Nanobody replacements against a bacterial acetyltransferase

A valine on one strand of a bacterial acetyltransferase lies at the heart of this site, where aromatic side chains of the starting nanobody converge. Around it are more hydrophobic strand residues, bordered by loops rich in glycine and acidic side chains.

Target sequence: MFDRSIRYHCVKEGELVIGSHTHVGAGTHVCARQSVLIGDNVLIAEHVTIRDQDHIFGPGLVTARSGFATAPIVIGNNVWCGAKVTVTKGVSIGDNAVIGANSVVTKDIPSEVVAAGNPAAVIREITSSNP

Starting nanobody: QVQLQESGGGLVQAGGSLRLSCAASGSVSSINYMGWYRQAPGKQREFVAISFRTTLFYAGSVKGRFTISRDNAKNTVYLQMNSLEPEDTAVYYCNVRVNGTNYWGQGTQVTVSA

Predicted starting complex, target first:
């Protein structure tokens, strides 16, 4: 697997940390304006978007010229992030979590759960191997 | 609400050491995310170190010189800064995440003279 289609964007002082034995799939974009921290043994599938920033918007503002709000993203160890998942600013994903494909993660995900949906929500705890 | 009390900044010669601490209080329970960012004049706030659950993350520029640790009973995070360089001069901010909300401390100045 060639990773030429993977895009890593660190805006000047932004930091991207990717741990050992972590795979990032083709077409995935990881954008760090402040920080995106990804642990060890993480499986990030294809076409995932991880961005720690939003454009600032509001009454009387021109969004394109109003700058960014940032909040750090952290993904723990042994997480499986399914294809086409979006992770938005300020999210923590706990160790051993599984995020279903096509999910939009806008809030923290606990450790040892399966979460999915838009917005993503916990479906169940991981207490045994998958069926 | 969460209150953060930072301490340990100051002036030090290059090659020296400082230890920062940040205690979280208020509406806190178990805190899984604690750490440090810094901001030098004219620059954006940048990542230094974060303790997330059992995993420690370091910026490349500080790895091997800085050590993050925590005392969970006191909801306190520490940053041991060794082999300090003038480029480490910045205001250091404590960052804590509680129930999905990021909290930032008031900042403590660290100045490293040549």
């Amino acid at each position: 697997m060639f990773d030429r289609s993977i895009r890593y964007h660190c805006v000047k002082e932004g930091e991207l940390v990717i741990g050992s034995h972590t795979h990032v799939g083709a077409g995935t974009h990881v954008c760090a304006r402040q920080s995106v921290l990804i642990g060890d043994n993480v499986l990030i599938a294809e076409h995932v978007t991880i961005r720690d920033q939003d454009h600032i918007f509001g009454p009387g503002l021109v969004t394109a010229r109003s700058g960014f709000a940032t909040a750090p993203i952290v993904i723990g160890n042994n997480v499986w992030c399914g294809a086409k998942v979006t992770v938005t600013k300020g999210v923590s994903i706990g160790d051993n979590a599984v995020i279903g494909a096509n999910s939009v993660v806008t809030k923290d995900i606990p450790s040892e759960v399966v979460a999915a949906g838009n917005p993503a929500a916990v479906i169940r705890e991981i207490t045994s191997s998958n069926p | 609400q969460v209150q953060l009390q930072e301490s340990g900044g100051g002036l030090v010669q290059a090659g020296g050491s400082l230890r920062l601490s940040c205690a979280a209080s208020g509406s806190v329970s178990s805190i899984n995310y604690m750490g440090w960012y810094r901001q030098a004049p004219g620059k954006q706030r940048e990542f230094v170190a974060i303790s997330f659950r059992t995993t420690l993350f370091y910026a490349g520029s500080v790895k091997g010189r800085f050590t993050i640790s925590r005392d969970n009973a006191k909801n306190t995070v520490y940053l041991q800064m060794n082999s300090l360089e003038p480029e480490d001069t910045a205001v250091y901010y404590c960052n804590v995440r509680v129930n999905g909300t990021n909290y930032w401390g008031q900042g403590t100045q660290v100045t490293v003279s040549a």

All structures and outcomes here are computed predictions, with binding judged by how a model scores the interface and never measured. Numbering runs sequentially along each chain, without an antibody scheme.

At the start, the binder's Tyr33 in CDR1 and Phe52 and Phe57 in CDR2 surround that valine, target Val74. Framework residues Tyr37 and Phe47 cover the region around target Ser35, while Arg97 in CDR3 hydrogen-bonds to target Pro72, Gly90 and Ser92. Each mutant is compared with its parent, the best design so far.

The first mutant carries N102L in CDR3, where Asn102 only grazes target Ala71 and Pro72. The modelled interaction gets much weaker, and the parent stays. No reliable pose emerges, so contacts cannot explain the loss; a hydrophobic side chain may be poorly suited to this rim position.

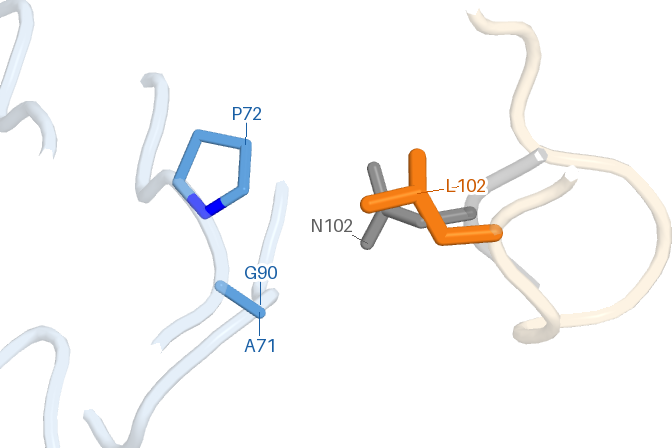
N102L near target Ala71, Pro72 and Gly90, with the old side chain gray, the new one orange and target residues blue. Only one of the repeated predictions is pictured each time, with dashes for its possible hydrogen bonds; the text follows the consensus of the predictions, so the two can differ.

Next come S30D in CDR1 and Y58F in CDR2. Ser30 has no lasting target contact, and Tyr58 just brushes target Val17. The pair is superior by the score and becomes the parent. Asp30 and Phe58 engage the target no more than their predecessors, but binder Gln44 gains a hydrogen bond to the backbone of target Arg33. The benefit is probably indirect and cannot be assigned to either replacement.

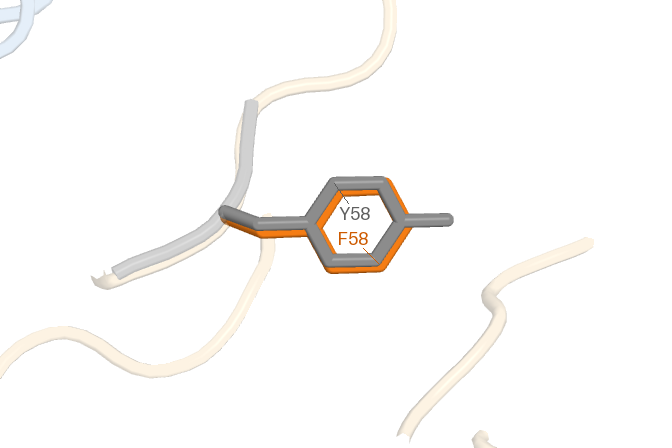
Y58F, with no target residue near enough to be drawn.

F52Y adds a hydroxyl to the CDR2 ring that lies against target Val74, Gly76, Ser92, Ile93 and Gly94. This mutant is far inferior by the score and is dropped. The model cannot place it with confidence. Glycines let a ring approach the backbone closely, so a rigidly projecting hydroxyl may have nowhere to go.

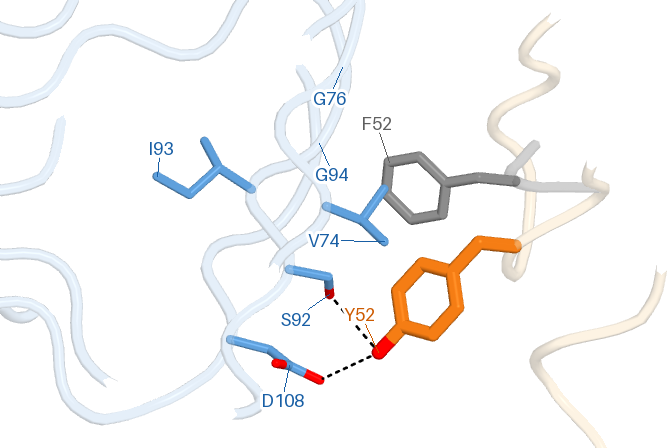
F52Y among target Val74, Gly76, Ser92, Ile93, Gly94 and Asp108.

I50F puts a ring in place of the CDR2 isoleucine resting on target Leu37. The modelled interaction weakens sharply, so Ile50 remains. There is no dependable pose to inspect, but the space over Leu37, which binder Phe47 and Phe57 also touch, is plausibly too tight for another ring.

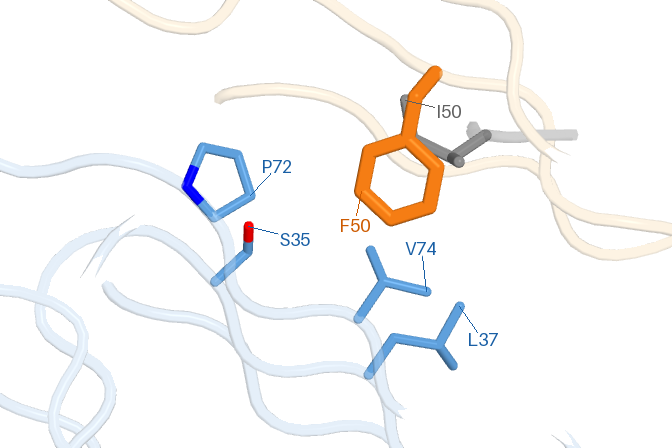
I50F with target Ser35, Leu37, Pro72 and Val74.

R53E reverses a charge in CDR2, where Arg53 forms a salt bridge with target Asp95 and a hydrogen bond with target Ser111. The modelled interaction gets stronger, and Glu53 is carried forward. It lies against target Gly94 and Asp95 and hydrogen-bonds to the Asp95 backbone, while binder Thr54 gains its own hydrogen bond to Asp95. A closer fit to this loop seems to outweigh having like charges side by side.

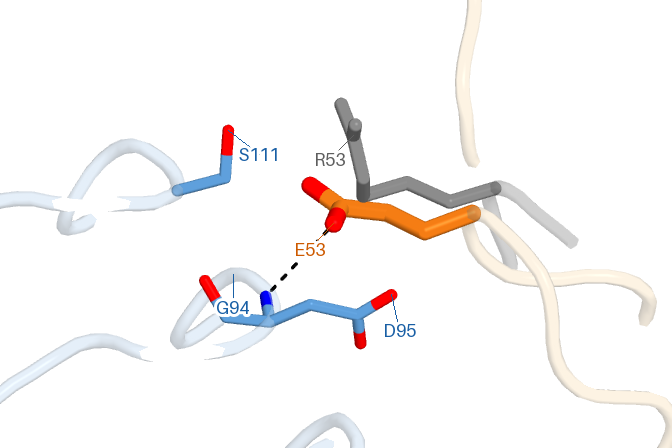
R53E beside target Gly94, Asp95 and Ser111.

Y33W and A59L enlarge CDR1's Tyr33, which rests on target Val74, and CDR2's Ala59, which scarcely reaches target Glu15. By the score the mutant is level with the parent, which is kept. Trp33 spreads over target Pro72, Val74 and Ser92, and Leu59 meets Glu15. However, binder Gly60 loses its backbone hydrogen bond to Glu15, and binder Glu46 comes close to that same acid. These and other shifts probably cancel out.

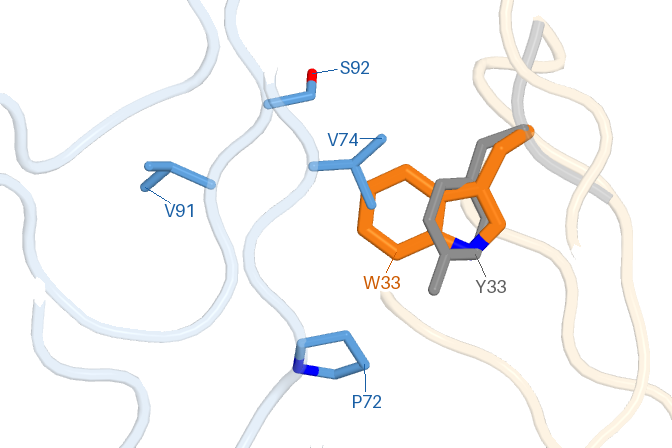
Y33W with target Pro72, Val74, Val91 and Ser92.

T54S and F57W both fall in CDR2. Thr54 hydrogen-bonds to target Asn77 and Asp95, and Phe57 covers target Val17, Leu37, Ile38, Gly39 and Val74. The result is inferior by the score and is set aside. Ser54 keeps only the Asp95 bond, Trp57 loses Gly39, and binder Phe47 and Gly60 lose contacts with target Ser35 and Glu15, respectively. The larger ring may lift this side of the binder, though its effect is not separated from that of the serine.

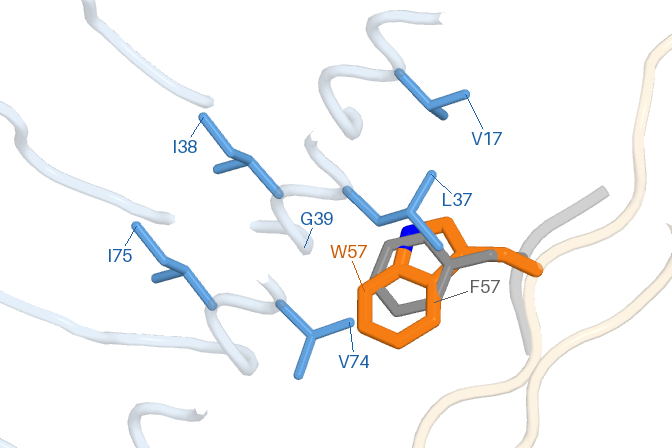
F57W over target Val17, Leu37, Ile38, Gly39, Val74 and Ile75.

A59K places a positive charge where the binder's alanine lightly touches target Glu15. The modelled interaction is essentially unchanged, and Ala59 stays. Lys59 does lie against Glu15 and forms a salt bridge with it. At the rim, such a pair probably repays little more than the cost of shedding water and ordering a flexible side chain.

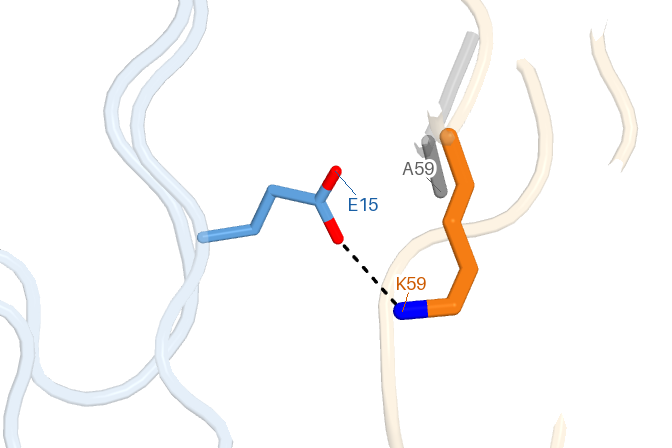
A59K next to target Glu15.

F57V shrinks the binder ring that spans the target's hydrophobic strand patch from Val17 to Val74. A much weaker modelled interaction follows, and the parent is retained. Val57 still reaches target Val17 and Leu37 but no longer Ile38, Gly39 or Val74, and binder Phe47 and Glu53 also lose some packing. Valine appears too short to bridge the patch, making phenylalanine the best fit of the sizes tried.

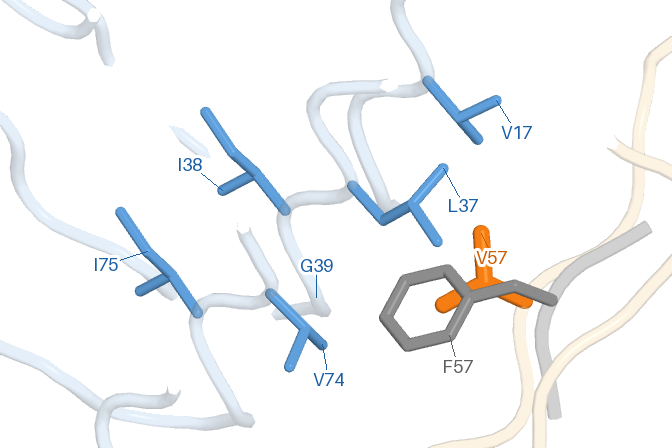
F57V over target Val17, Leu37, Ile38, Gly39, Val74 and Ile75.

E53K and G100K introduce lysines at Glu53, which sits against target Gly94 and Asp95, and at CDR3's Gly100, which skims target Asp108. The mutant is far inferior by the score and goes no further. Despite the acidic neighbours, no trustworthy pose is found. Losing the glutamate's backbone bond or the glycine's conformational freedom could be responsible, and this pairing cannot tell them apart.

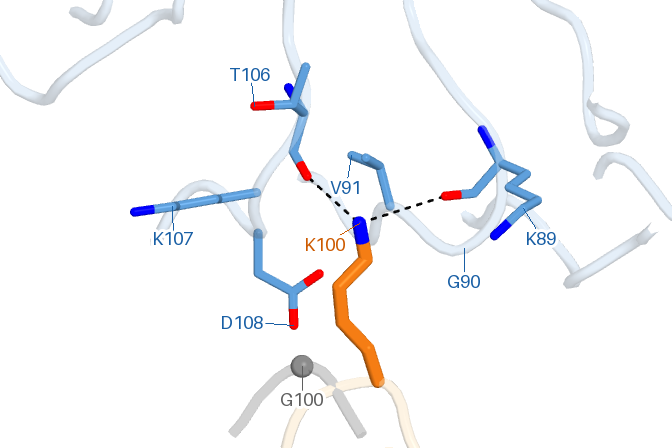
G100K near target Lys89, Gly90, Val91, Thr106, Lys107 and Asp108.

Y33K removes the CDR1 ring from target Val74, while T55S trims the CDR2 threonine that hydrogen-bonds to target Asn77. The score shows no real difference, so the parent stands. Ser55 preserves the bond, whereas Lys33 makes only glancing contact with target Val74 and Ser92. Binder Tyr37 loses its hold on target Gln34 and Ser35, and binder Arg97 trades its bond to target Pro72 for a salt bridge with target Asp108. The ring at 33 seems dispensable, perhaps because other contacts compensate.

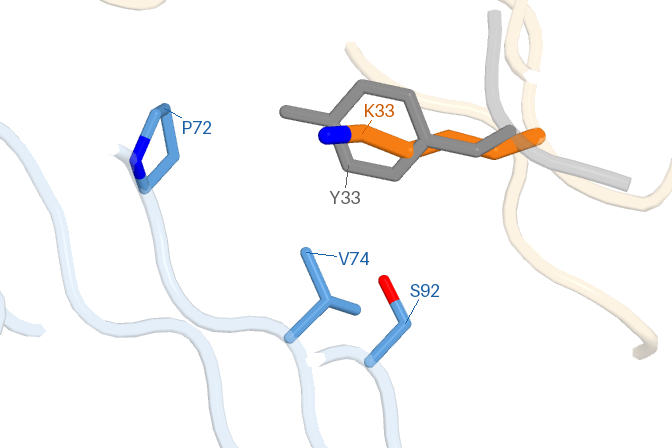
Y33K with target Pro72, Val74 and Ser92.

E53R restores arginine where Glu53 meets target Gly94 and Asp95, and N102D adds a charge where Asn102 borders target Ala71 and Pro72. Together they leave the modelled interaction about as it was, and neither is adopted. Arg53 hydrogen-bonds to target Ser111 without regaining its salt bridge, and Asp102 remains peripheral. Binder Phe52 and Thr54 lose contacts along the target's Asp95 loop, while binder Asn32 and Trp104 gain target Ser92 and Gln34, respectively. Since glutamate alone is superior to arginine by the score, Asp102 may be offsetting a loss.

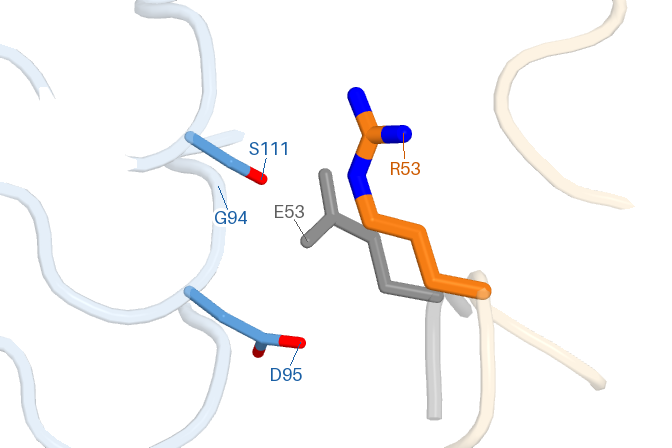
E53R beside target Gly94, Asp95 and Ser111.

F52R puts a long, charged side chain in place of the binder ring lying between target Val74 and Gly94. The mutant roughly ties with the parent, and Phe52 is kept. Arg52 hydrogen-bonds to the backbone of target Ile93. Binder Glu53 loses its grip on the loop, but binder Asn32 and Arg97 add contacts with target Ser92. Unlike tyrosine, arginine can bend to find a partner for its polar tip, which may explain why it is tolerated.

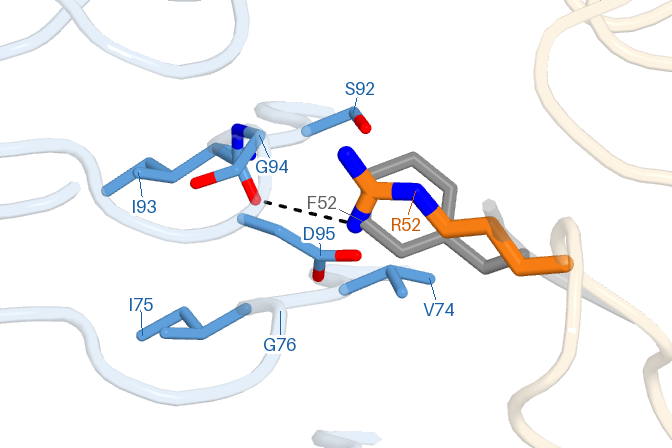
F52R among target Val74, Ile75, Gly76, Ser92, Ile93, Gly94 and Asp95.

N32S in CDR1 and V98A in CDR3 shorten residues that have no consistent target contact. The modelled interaction strengthens, making this mutant the parent. Ser32 hydrogen-bonds to target Ser92, which binder Tyr33 now also touches. Binder Arg97 gives up its bonds to target Pro72 and Ser92 and pairs with target Asp108. The smaller side chains may let the loops settle better, but neither is tested alone, and similar contacts appear in mutants that bring no gain.

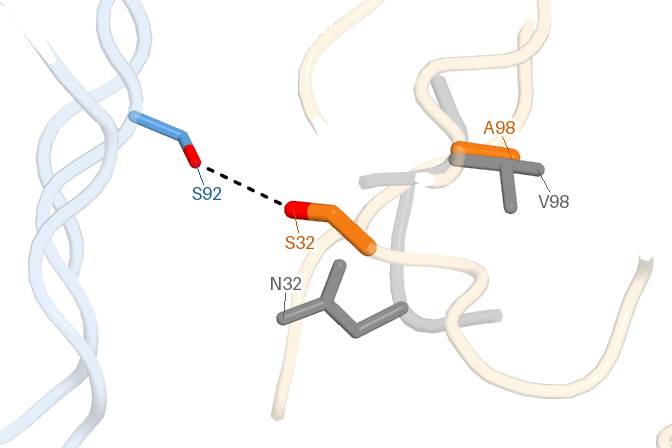
N32S and V98A, shown with target Ser92.

T54S is now paired with R97I. Thr54 bonds to target Asn77 and Asp95, while Arg97 holds the backbone of target Gly90 and the charge of target Asp108. By the score the mutant is greatly inferior, and it is discarded. Ser54 keeps both partners, but Ile97 only rests on target Pro72, and binder Tyr37 and Phe47 lose packing. The missing arginine is the likelier cause, since isoleucine can make neither of its polar contacts, although T54S is never isolated.

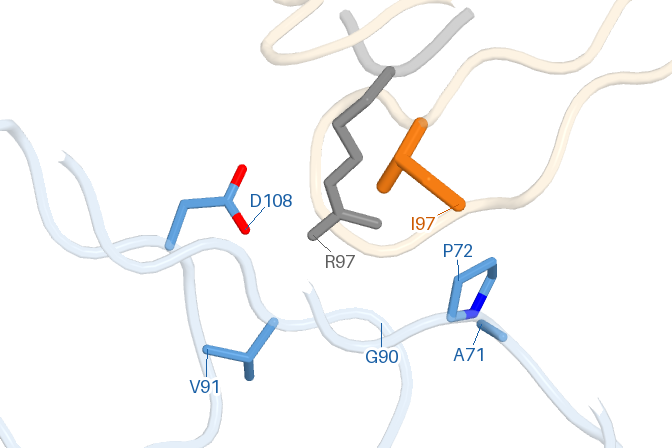
R97I with target Ala71, Pro72, Gly90, Val91 and Asp108.

The best design overall carries S30D, N32S, R53E, Y58F and V98A. It is far superior to the start by the score, and its interface is predicted with confidence.

Final nanobody: QVQLQESGGGLVQAGGSLRLSCAASGSVSDISYMGWYRQAPGKQREFVAISFETTLFFAGSVKGRFTISRDNAKNTVYLQMNSLEPEDTAVYYCNVRANGTNYWGQGTQVTVSA

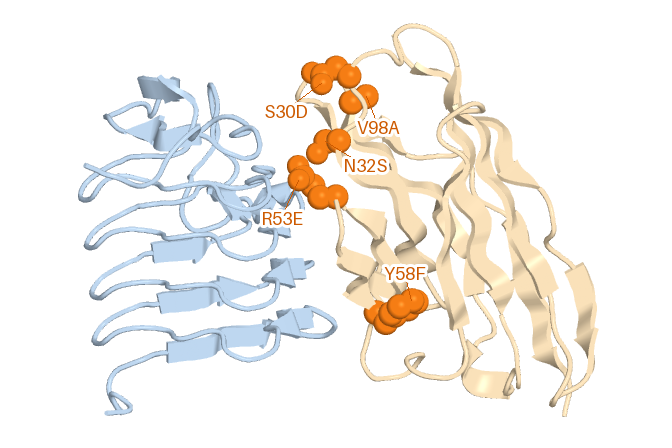
The final complex, with the target pale blue, the binder pale orange and side chains that differ from the start as orange spheres.

The predictions favor a binder with closely sized hydrophobic side chains over target Leu37 and Val74: isoleucine at 50 and phenylalanine at 57, backed by framework Tyr37 and Phe47. Phenylalanine suits binder position 52, though arginine is tolerated. Around this core they favor Glu53 against the backbone of target Asp95, threonine at 54 and a small hydroxyl side chain at 55 for target Asn77, and Arg97 reaching target Gly90 and Asp108. The binder's Ser32 with Ala98, and Asp30 with Phe58, are supported only as pairs, while positions 33 and 59 accept varied side chains.

On the binder, the predictions argue against phenylalanine at 50, tyrosine at 52, valine at 57 and leucine at 102. Tryptophan at 57, isoleucine at 97 and lysines at 53 and 100 are also suspect, on the evidence of paired replacements. Although the target's rim is acidic, adding positive charge brings no predicted gain in these mutants; shape and backbone hydrogen bonding appear to be better guides.